User: The target is a winged helix-turn-helix domain-containing protein from Pseudomonas: MNKKKADQTANHNHSPCHSTSAFAQRARILERLREGPADTLSLRCDLSVLMPAPRVLELKQRGFDIETHRISTIDENGTVHHGVALYVLREVAK

The starting binder is an antibody Fv: VH: QVQLVQSGAEVKKPGASVKVSCKAFGYTFTSSGIHWVRQAPGQGLEWVGWIDAGDGDTNYAQKFQGRVTMTRDTSISTAYMELSRLRSDDTAVYYCARSRRRGGILTIWGQGTMVTVSS VL: DIQMTQSPSSVSASVGDRVTIACRASESVNYKLNWYQQRPGKAPQLLIYAAFLLQSGVPSRFSGSGSGTDFTLTINSLQPEDFATYYCQQYFSYPYTFGGGTKLEIK

The predicted pose of the binder on its target:
């Protein structure tokens, strides 16, 4: 066995707070979009949503009025990303 | 209708404190953030800080750190800004403005409260 | 702190004109930029959020563009009620900061 620490020192004392289920990811996206527009990069990084586009499509299918816009954005490393989806939830009355 | 209604004008001497209130109507107060923005006569807008009406978390601009306290009373849907150790350059109209909780988009504004600091 | 610089500080134009107002951030704010209109004696009102999205109830003659550090507000076919001061505001990071304002005077 390798003395380097593999494994079983897995992050059990610092468990991720985000479920990976499609239901949980849709809930996080919806809650975030109620605060304002969010781009696909931020959904991956801040909400731990690996594939935002399928989740947003599922929300649209469930009747949520979500617009998709294409923007350029700059990540934390200064790299420009083109064609990034920006999602906007339209709620008529609150 | 959705609106924010602020307390009336205040005249204070240097060194005093002022507490401005901002009462929310027509929406769920605890699902929002309340920002405070001031405007000196003839000048532009300056962000003072923000409070989460739901959990009371705050963030203040460094310029006001140590002199400003933002609070809220969820039972009467009211946010407060208290500014201490007033000086003449604190003379301004103080606005409260609503965003979604952690958001920075200021969708609804109060009417403003004139605070005059003079000796 | 991210500093927001608006230009021009004032502009005079006629009804029907097209007016463009610029806002520059000292570092990237991506798309997290709002525009506000303040009529004399009134509180500011939101016009545009996320650089280009029109707030509900705002006339379509208003539009916004830009990303990163350089942004513009455009008013097509200027109307008498557009006499006001316009402010940009970044919400990318605390403290949120405003531009110095652009006063639009109608001839």
């Amino acid at each position: 066995m390798n003395k380097k620490k593999a494994d079983q020192t897995a992050n059990h004392n610092h468990s991720p707070c985000h479920s990976t289920s499609a239901f949980a990811q849709r809930a996080r996206i919806l809650e975030r979009l109620r605060e304002g527009p969010a781009d696909t990069l931020s959904l991956r990084c801040d909400l731990s949503v690996l594939m935002p586009a399928p989740r947003v499509l599922e929300l649209k299918q469930r009747g949520f009025d979500i617009e998709t816009h294409r923007i350029s954005t700059i990540d934390e490393n200064g790299t420009v990303h083109h064609g990034v989806a920006l999602y906007v939830l339209r709620e008529v009355a609150k | 209708q959705v609106q924010l209604v602020q307390s009336g004008a205040e005249v204070k001497k240097p060194g005093a404190s002022v507490k401005v209130s901002c009462k929310a109507f027509g929406y769920t107060f605890t699902s929002s953030g309340i920002h405070w923005v001031r405007q000196a006569p003839g000048q532009g807008l300056e962000w003072v800080g923000w409070i989460d009406a739901g959990d009371g978390d705050t963030n203040y601009a460094q310029k006001f750190q140590g002199r400003v306290t933002m609070t809220r009373d969820t039972s009467i849907s009211t946010a407060y800004m208290e500014l201490s150790r007033l000086r003449s350059d604190d003379t301004a109209v103080y606005y409260c403005a609503r965003s979604r909780r952690r958001g920075g988009i200021l969708t609804i504004w109060g009417q403003g409260t004139m605070v005059t600091v003079s000796s | 702190d991210i500093q927001m610089t608006q230009s021009p500080s004032s502009v005079s134009a006629s009804v029907g004109d097209r007016v463009t107002i610029a806002c520059r951030a000292s570092e990237s704010v991506n798309y997290k930029l709002n525009w506000y209109q303040q009529r004399p004696g009134k509180a500011p009102q939101l016009l545009i959020y996320a650089a280009f999205l029109l707030q509900s109830g705002v006339p379509s003659r208003f539009s916004g563009s830009g990303s990163g550090t350089d942004f513009t507000l455009t008013i097509n076919s200027l109307q008498p009620e557009d006499f006001a001061t316009y402010y940009c505001q970044q919400y990318f990071s605390y403290p949120y900061t405003f531009g110095g304002g652009t006063k639009l005077e109608i001839k």

Where do they meet?

Model: The structures and outcomes here are computed, so they are plausible predictions that no measurement has checked. Numbering is sequential along each chain. Binder residues carry HC or LC, for heavy or light chain, and all others are the target's.

LC Tyr31 and LC Phe52 share a strand surface formed by target Ile71 and Leu86, while LC Phe52 and LC Leu53 rest against His69. Hydrogen bonds join LC Asn30 to Thr73 and the Ile74 backbone, LC Tyr31 to Asp39, and LC Tyr49 to Arg90. HC Arg100 meets a target helix at Arg34 and Glu35. This design is our first reference, and any that outranks the reference replaces it.

User: What does LC Leu53 to Ile do?

Model: Predicted affinity is about the same, so the reference stays. This CDR-L2 position keeps its contact with target His69 and adds Val88, but the extra hydrophobic contact brings no evident gain.

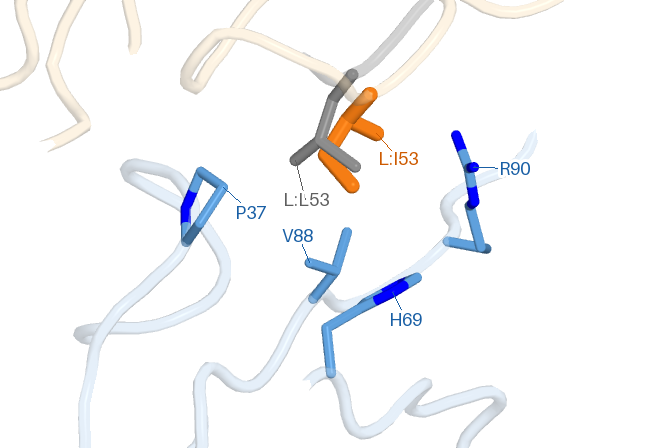
LC Leu53 to Ile, with the old side chain gray, the new one orange, and target Pro37, His69, Val88 and Arg90 blue. Throughout, dashed lines are the polar contacts of just the one model drawn; the description keeps to bonds found in a majority of the models.

User: And HC Thr107 to Asp together with LC Leu53 to Ile?

Model: This is a better predicted binder, and both swaps enter the reference. LC Ile53 again meets His69 and Val88. Since that swap is neutral alone, the gain seems to depend on HC Asp107 in CDR-H3. Neither residue at that position holds a target contact, so the mechanism is unclear.

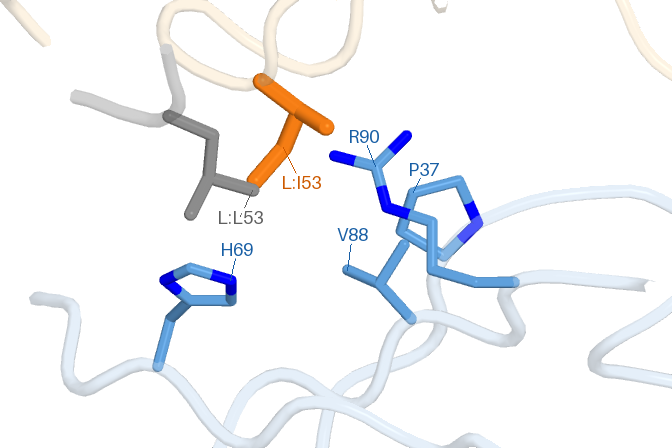
LC Leu53 to Ile beside target Pro37, His69, Val88 and Arg90.

User: What about HC Ile105 to Met, LC Asn30 to Thr and LC Tyr31 to Ala?

Model: Predicted affinity falls sharply. The two CDR-L1 positions give up hydrogen bonds to Thr73, the Ile74 backbone and Asp39, along with packing against Asp39, Ile71 and Leu86. HC residue 105 only grazes the target either way. The binder shifts, and HC Arg100 leaves Glu35. These losses may add up, but no single swap can be blamed.

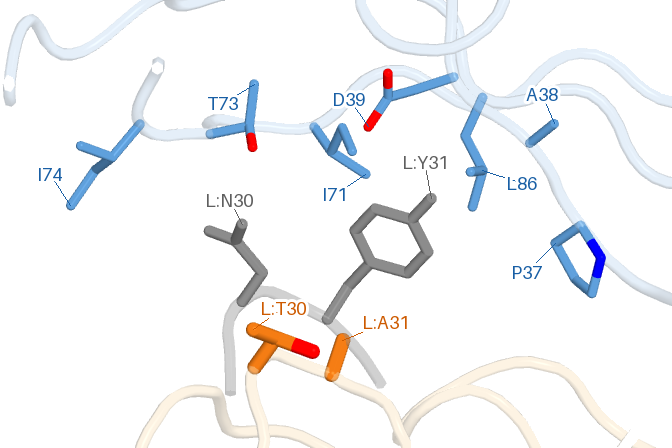
LC Tyr31 to Ala and LC Asn30 to Thr, with target Asp39, Ile71, Thr73, Ile74 and Leu86.

User: How do HC Arg100 to Glu, LC Asn30 to Phe and LC Phe52 to His fare?

Model: The design ranks far worse. Reversing the charge at HC position 100 trades a salt bridge with Glu91 for one with Arg90 and gives up Glu35. LC Phe30 cannot make asparagine's side-chain hydrogen bonds, and the smaller, more polar LC His52 keeps Ile71 but loses His69 and Leu86. The binder settles differently, and new hydrogen bonds from LC Tyr31 and LC Lys32 apparently do not compensate.

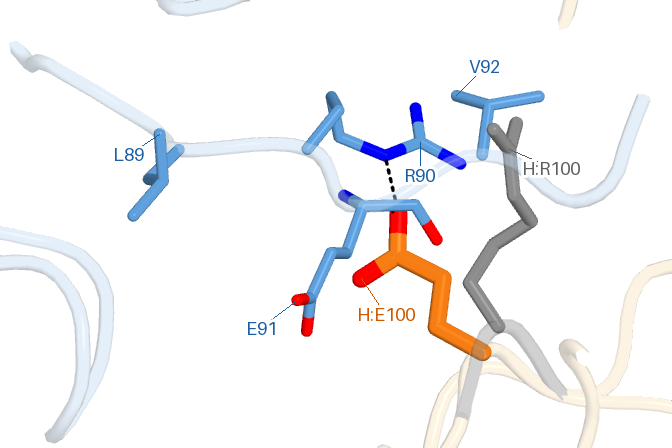
HC Arg100 to Glu near target Arg90, Glu91 and Val92, with the old binder overlaid on the new pose.

User: What happens with LC Tyr49 to Trp and LC Tyr91 to Leu?

Model: Predicted affinity is much lower. At LC framework position 49, tryptophan keeps Pro37 and adds Val88, but lacks tyrosine's hydroxyl and loses the Arg90 hydrogen bond. LC Leu91 drops faint contacts with Ala6 and Asp7, and the binder moves. The missing bond is a plausible cause, though this pair cannot establish that.

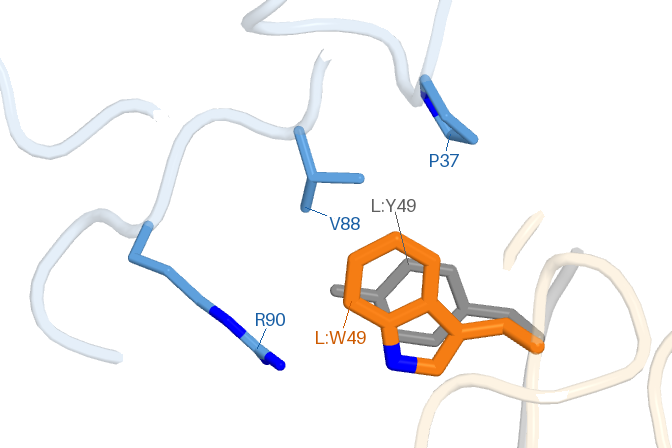
LC Tyr49 to Trp with target Pro37, Val88 and Arg90.

User: And LC Tyr31 to Ile, LC Ala50 to Ile and LC Tyr91 to Leu?

Model: Together they are expected to hurt. LC Ile31 retains Leu86 but loses Asp39 and Ile71, LC Ile50 meets Pro37 as alanine does, and LC Leu91 has no lasting contact. The binder repositions, gaining contacts with Ala93 and Pro37 while losing others, including LC Asn30's bond to Ile74. The cost cannot be assigned to one swap.

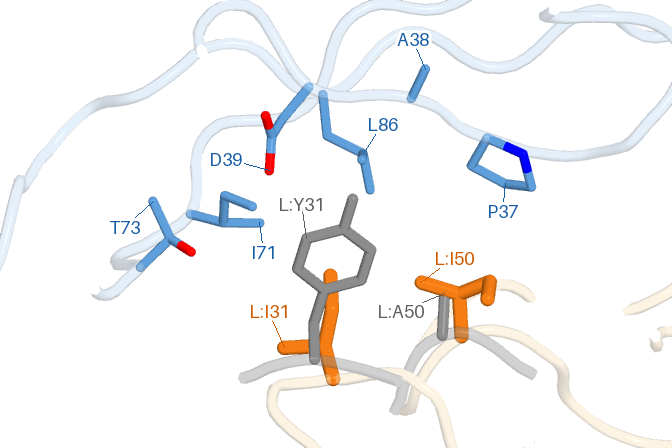
LC Tyr31 to Ile and LC Ala50 to Ile, with target Pro37, Asp39, Ile71 and Leu86.

User: What does LC Ile53 to Trp do?

Model: It makes a far poorer predicted binder. Tryptophan keeps His69 and Val88 and also reaches Glu67. Since leucine and isoleucine both fit here, the large, rigid ring probably suits this surface badly, despite touching more of it.

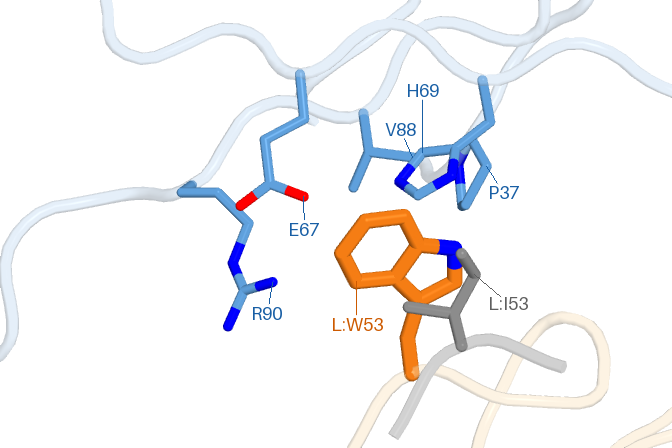
LC Ile53 to Trp against target Glu67, His69 and Val88.

User: How about LC Tyr31 to Trp, LC Ile53 to Leu and LC Phe92 to Asn?

Model: The design ranks about level, and the reference stands. LC Trp31 preserves tyrosine's packing and the Asp39 hydrogen bond, plausibly through its ring NH, and adds Pro37 and Ala38. LC Leu53 keeps His69 and Val88, while LC Asn92 loses only glancing contacts near the target's N-terminus.

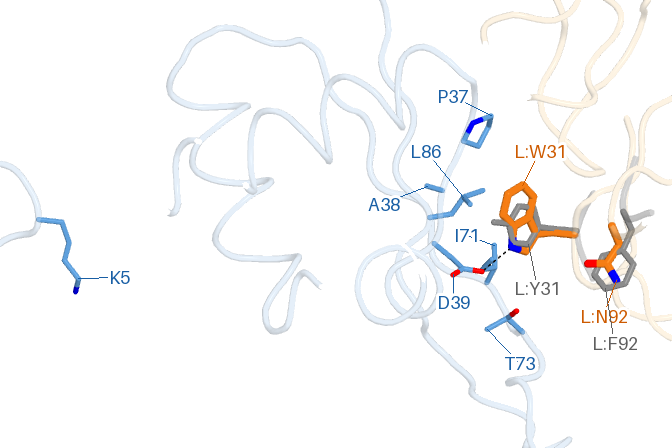
LC Tyr31 to Trp and LC Phe92 to Asn, with target Lys5, Pro37, Ala38, Asp39, Ile71 and Leu86.

User: And HC Asp107 to Thr with LC Ile53 to Leu and LC Phe92 to Asn?

Model: Predicted affinity falls. LC Leu53 adds Pro37, and neither HC Thr107 nor LC Asn92 holds the target. As the binder shifts, HC Arg100 gains Arg34 and HC Arg101 loses Glu35. Both LC swaps also appear in the previous, neutral design, which suggests an indirect benefit from HC Asp107, although LC Trp31 there clouds the comparison.

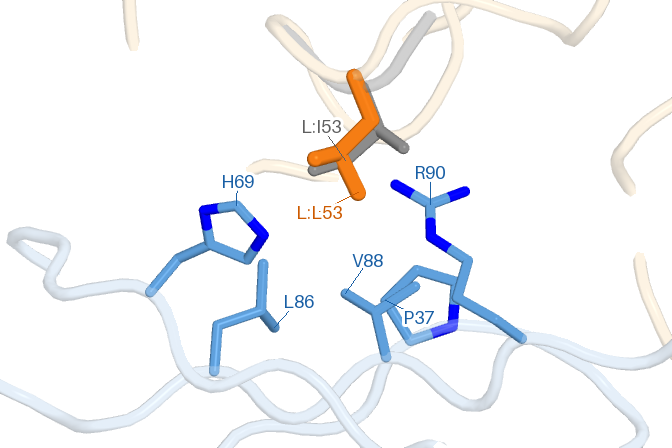
LC Ile53 to Leu with target Pro37, His69 and Val88.

User: What about HC Ser32 to Gly?

Model: Predicted affinity rises, and the swap joins the reference. Neither residue at this CDR-H1 position makes a lasting target contact, so contacts do not explain the gain. Glycine may let the loop adopt a more favorable shape.

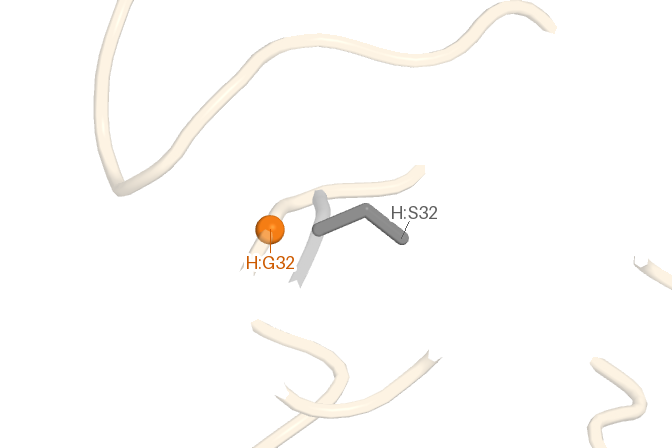
HC Ser32 to Gly, with no target residue near enough to draw.

User: How do HC Gly103 to His and LC Ser28 to Phe fare?

Model: They rank far worse. Both turn marginal contacts into closer ones: HC His103 lies against Glu35 and Gly36 and bonds to the Glu35 backbone, while LC Phe28 rests on Ile74. However, the binder moves and HC Arg101 loses its salt bridge to target Glu31, which may outweigh those gains.

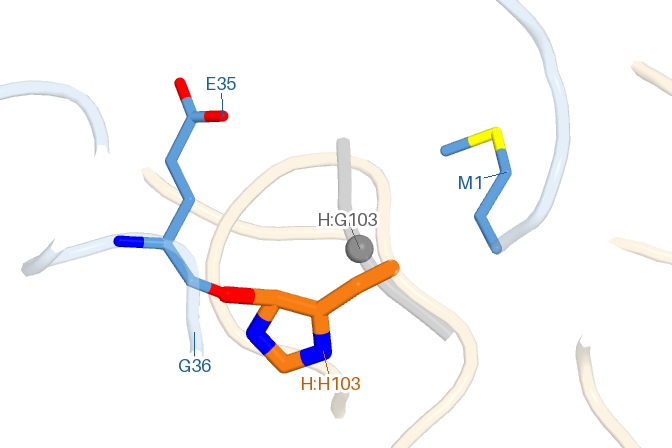
HC Gly103 to His near target Met1, Glu35 and Gly36.

User: And HC Gly103 to Ser with LC Ile53 to Leu?

Model: Predicted affinity is again much lower. Serine, like glycine, only brushes Glu35, and LC Leu53 adds Pro37. Yet the binder shifts, LC Ala50 leaves Pro37, and the bridge from HC Arg101 to Glu31 breaks. Because LC Leu53 is tolerated elsewhere, the likelier reading is that CDR-H3 needs glycine's backbone freedom here.

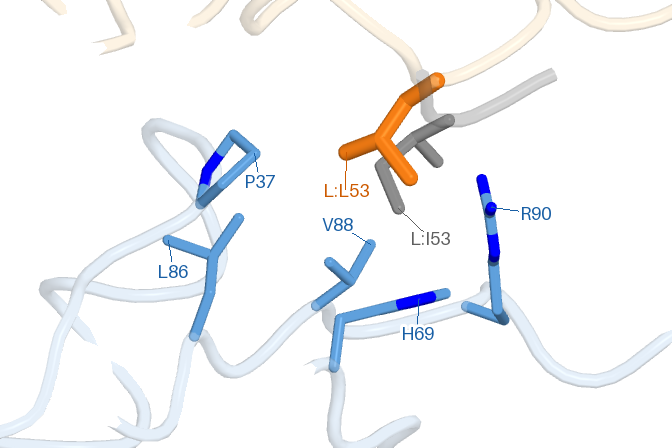
LC Ile53 to Leu among target Pro37, His69, Leu86, Val88 and Arg90.

User: What happens with HC Arg100 to Gly, HC Gly103 to Ser and LC Tyr31 to Trp?

Model: The combination is expected to hurt badly. HC Gly100 loses the Glu91 salt bridge and close packing with Arg34 and Glu35. HC Ser103 still skims Glu35, and LC Trp31 keeps the Asp39 bond. In the altered pose, HC Arg101 loses Glu31, and HC Arg102 reaches Glu35 but also nears the like-charged target Arg32. Poorer charge pairing is a plausible explanation.

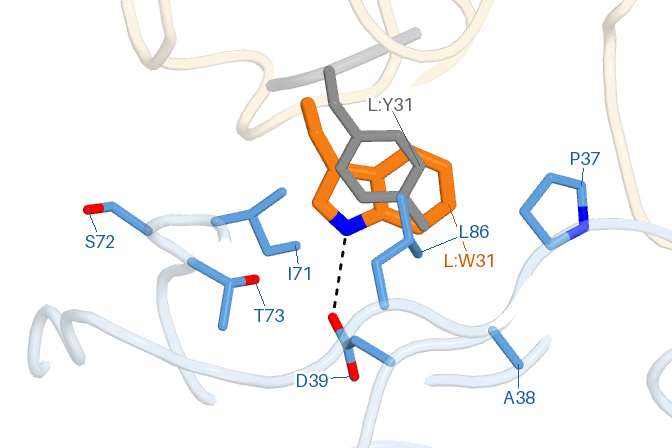
LC Tyr31 to Trp with target Pro37, Asp39, Ile71 and Leu86.

User: What does HC Arg101 to Tyr do?

Model: It gives a poorer predicted binder. Tyrosine still lies against Glu31 and Glu35 but leaves Arg34 and cannot form the Glu31 salt bridge. That bridge seems worth more than escaping Arg34's positive charge and gaining a backbone hydrogen bond from HC Gly103 to Glu35.

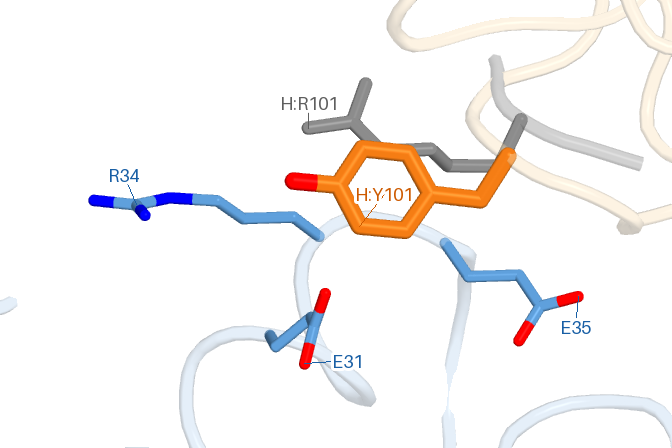
HC Arg101 to Tyr beside target Glu31, Arg34 and Glu35.

User: How about HC Asp52 to Tyr, HC Leu106 to Phe and LC Ser28 to Asn?

Model: Predicted affinity is higher, and all three pass into the reference. LC Asn28 sits against Ile74, which serine hardly reaches, and the HC Arg102 backbone gains a hydrogen bond to Glu35. Neither swapped HC position holds the target before or after, but they may act indirectly, so the credit belongs to the set.

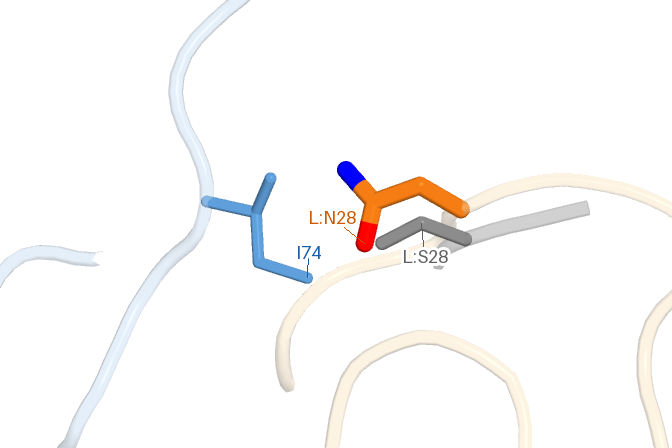
LC Ser28 to Asn next to target Ile74.

User: And HC Gly26 to Met with LC Tyr31 to Thr?

Model: Predicted affinity is essentially unchanged, and neither is kept. HC Met26 loses a faint contact with Lys94. LC Thr31 retains only Ile71, giving up Leu86 and the Asp39 hydrogen bond as the binder shifts. The contacts do not explain this tolerance, but an aromatic ring here is apparently dispensable in this setting.

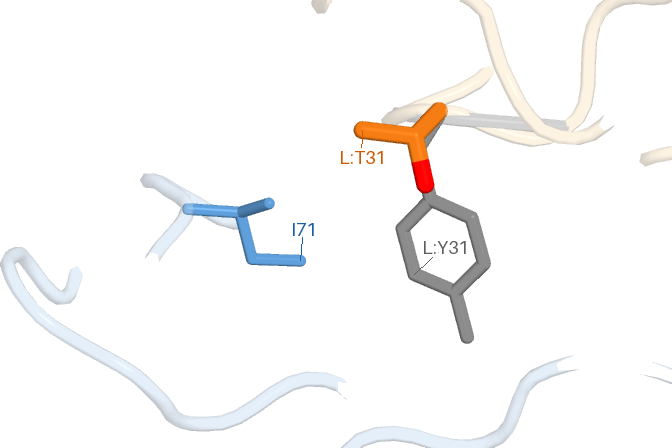
LC Tyr31 to Thr near target Ile71, with the old binder overlaid on the new pose.

User: What about LC Tyr49 to Trp alone?

Model: It ranks far worse. Tryptophan again keeps Pro37, gains Val88 and loses the Arg90 hydrogen bond. This time the swap is isolated, so it accounts for the drop, probably through the missing hydroxyl, the added bulk or both.

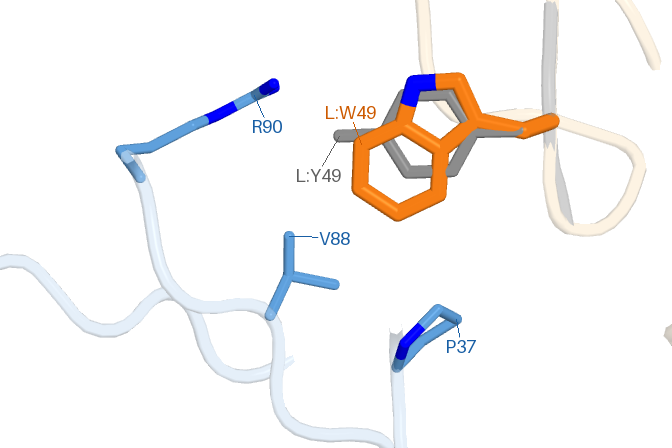
LC Tyr49 to Trp with target Pro37, Val88 and Arg90, with the old binder overlaid on the new pose.

User: Which design is best overall?

Model: The best is the current reference: VH: QVQLVQSGAEVKKPGASVKVSCKAFGYTFTSGGIHWVRQAPGQGLEWVGWIYAGDGDTNYAQKFQGRVTMTRDTSISTAYMELSRLRSDDTAVYYCARSRRRGGIFDIWGQGTMVTVSS VL: DIQMTQSPSSVSASVGDRVTIACRASENVNYKLNWYQQRPGKAPQLLIYAAFILQSGVPSRFSGSGSGTDFTLTINSLQPEDFATYYCQQYFSYPYTFGGGTKLEIK

It carries HC Ser32 to Gly, HC Asp52 to Tyr, HC Leu106 to Phe, HC Thr107 to Asp, LC Ser28 to Asn and LC Leu53 to Ile. It is a far better predicted binder than the start, and its interface is modelled with confidence.

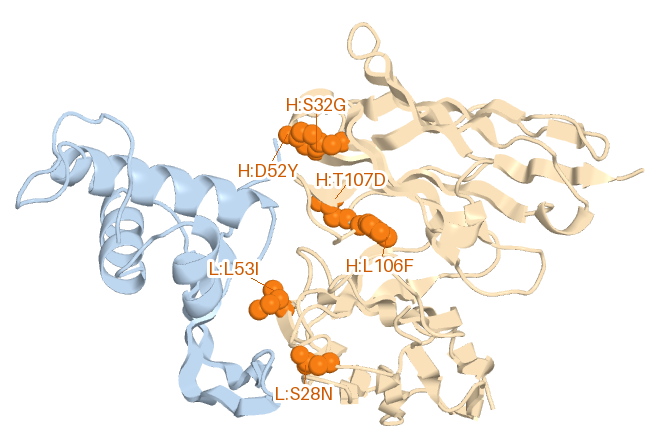
The whole final complex, with the target pale blue, the binder pale orange and side chains that differ from the start as orange spheres.

User: What does this target want from a binder?

Model: The predictions favor positive charge in CDR-H3, with HC Arg100 pairing with target Glu91 and HC Arg101 with Glu31. Along the target's strands, they favor a medium aliphatic side chain at LC position 53 against His69 and Val88, beside LC Tyr49 bonding to Arg90. LC Phe52 supplies aromatic packing, LC Asn30 hydrogen bonds and LC Asn28 a contact with Ile74, though their support comes from combined swaps. LC Tyr31 spans Asp39, Ile71 and Leu86, yet tryptophan and threonine each appear in designs that hold level. Away from direct contact, HC Gly32 and probably HC Asp107 are expected to help.

The predictions disfavor tryptophan at LC positions 49 and 53, removing the salt-bridging arginines, and stripping several CDR-L1 hydrogen bonds at once. They also favor keeping HC Gly103, since every design that replaces it loses the Glu31 salt bridge and ranks far worse, even when it gains other contacts.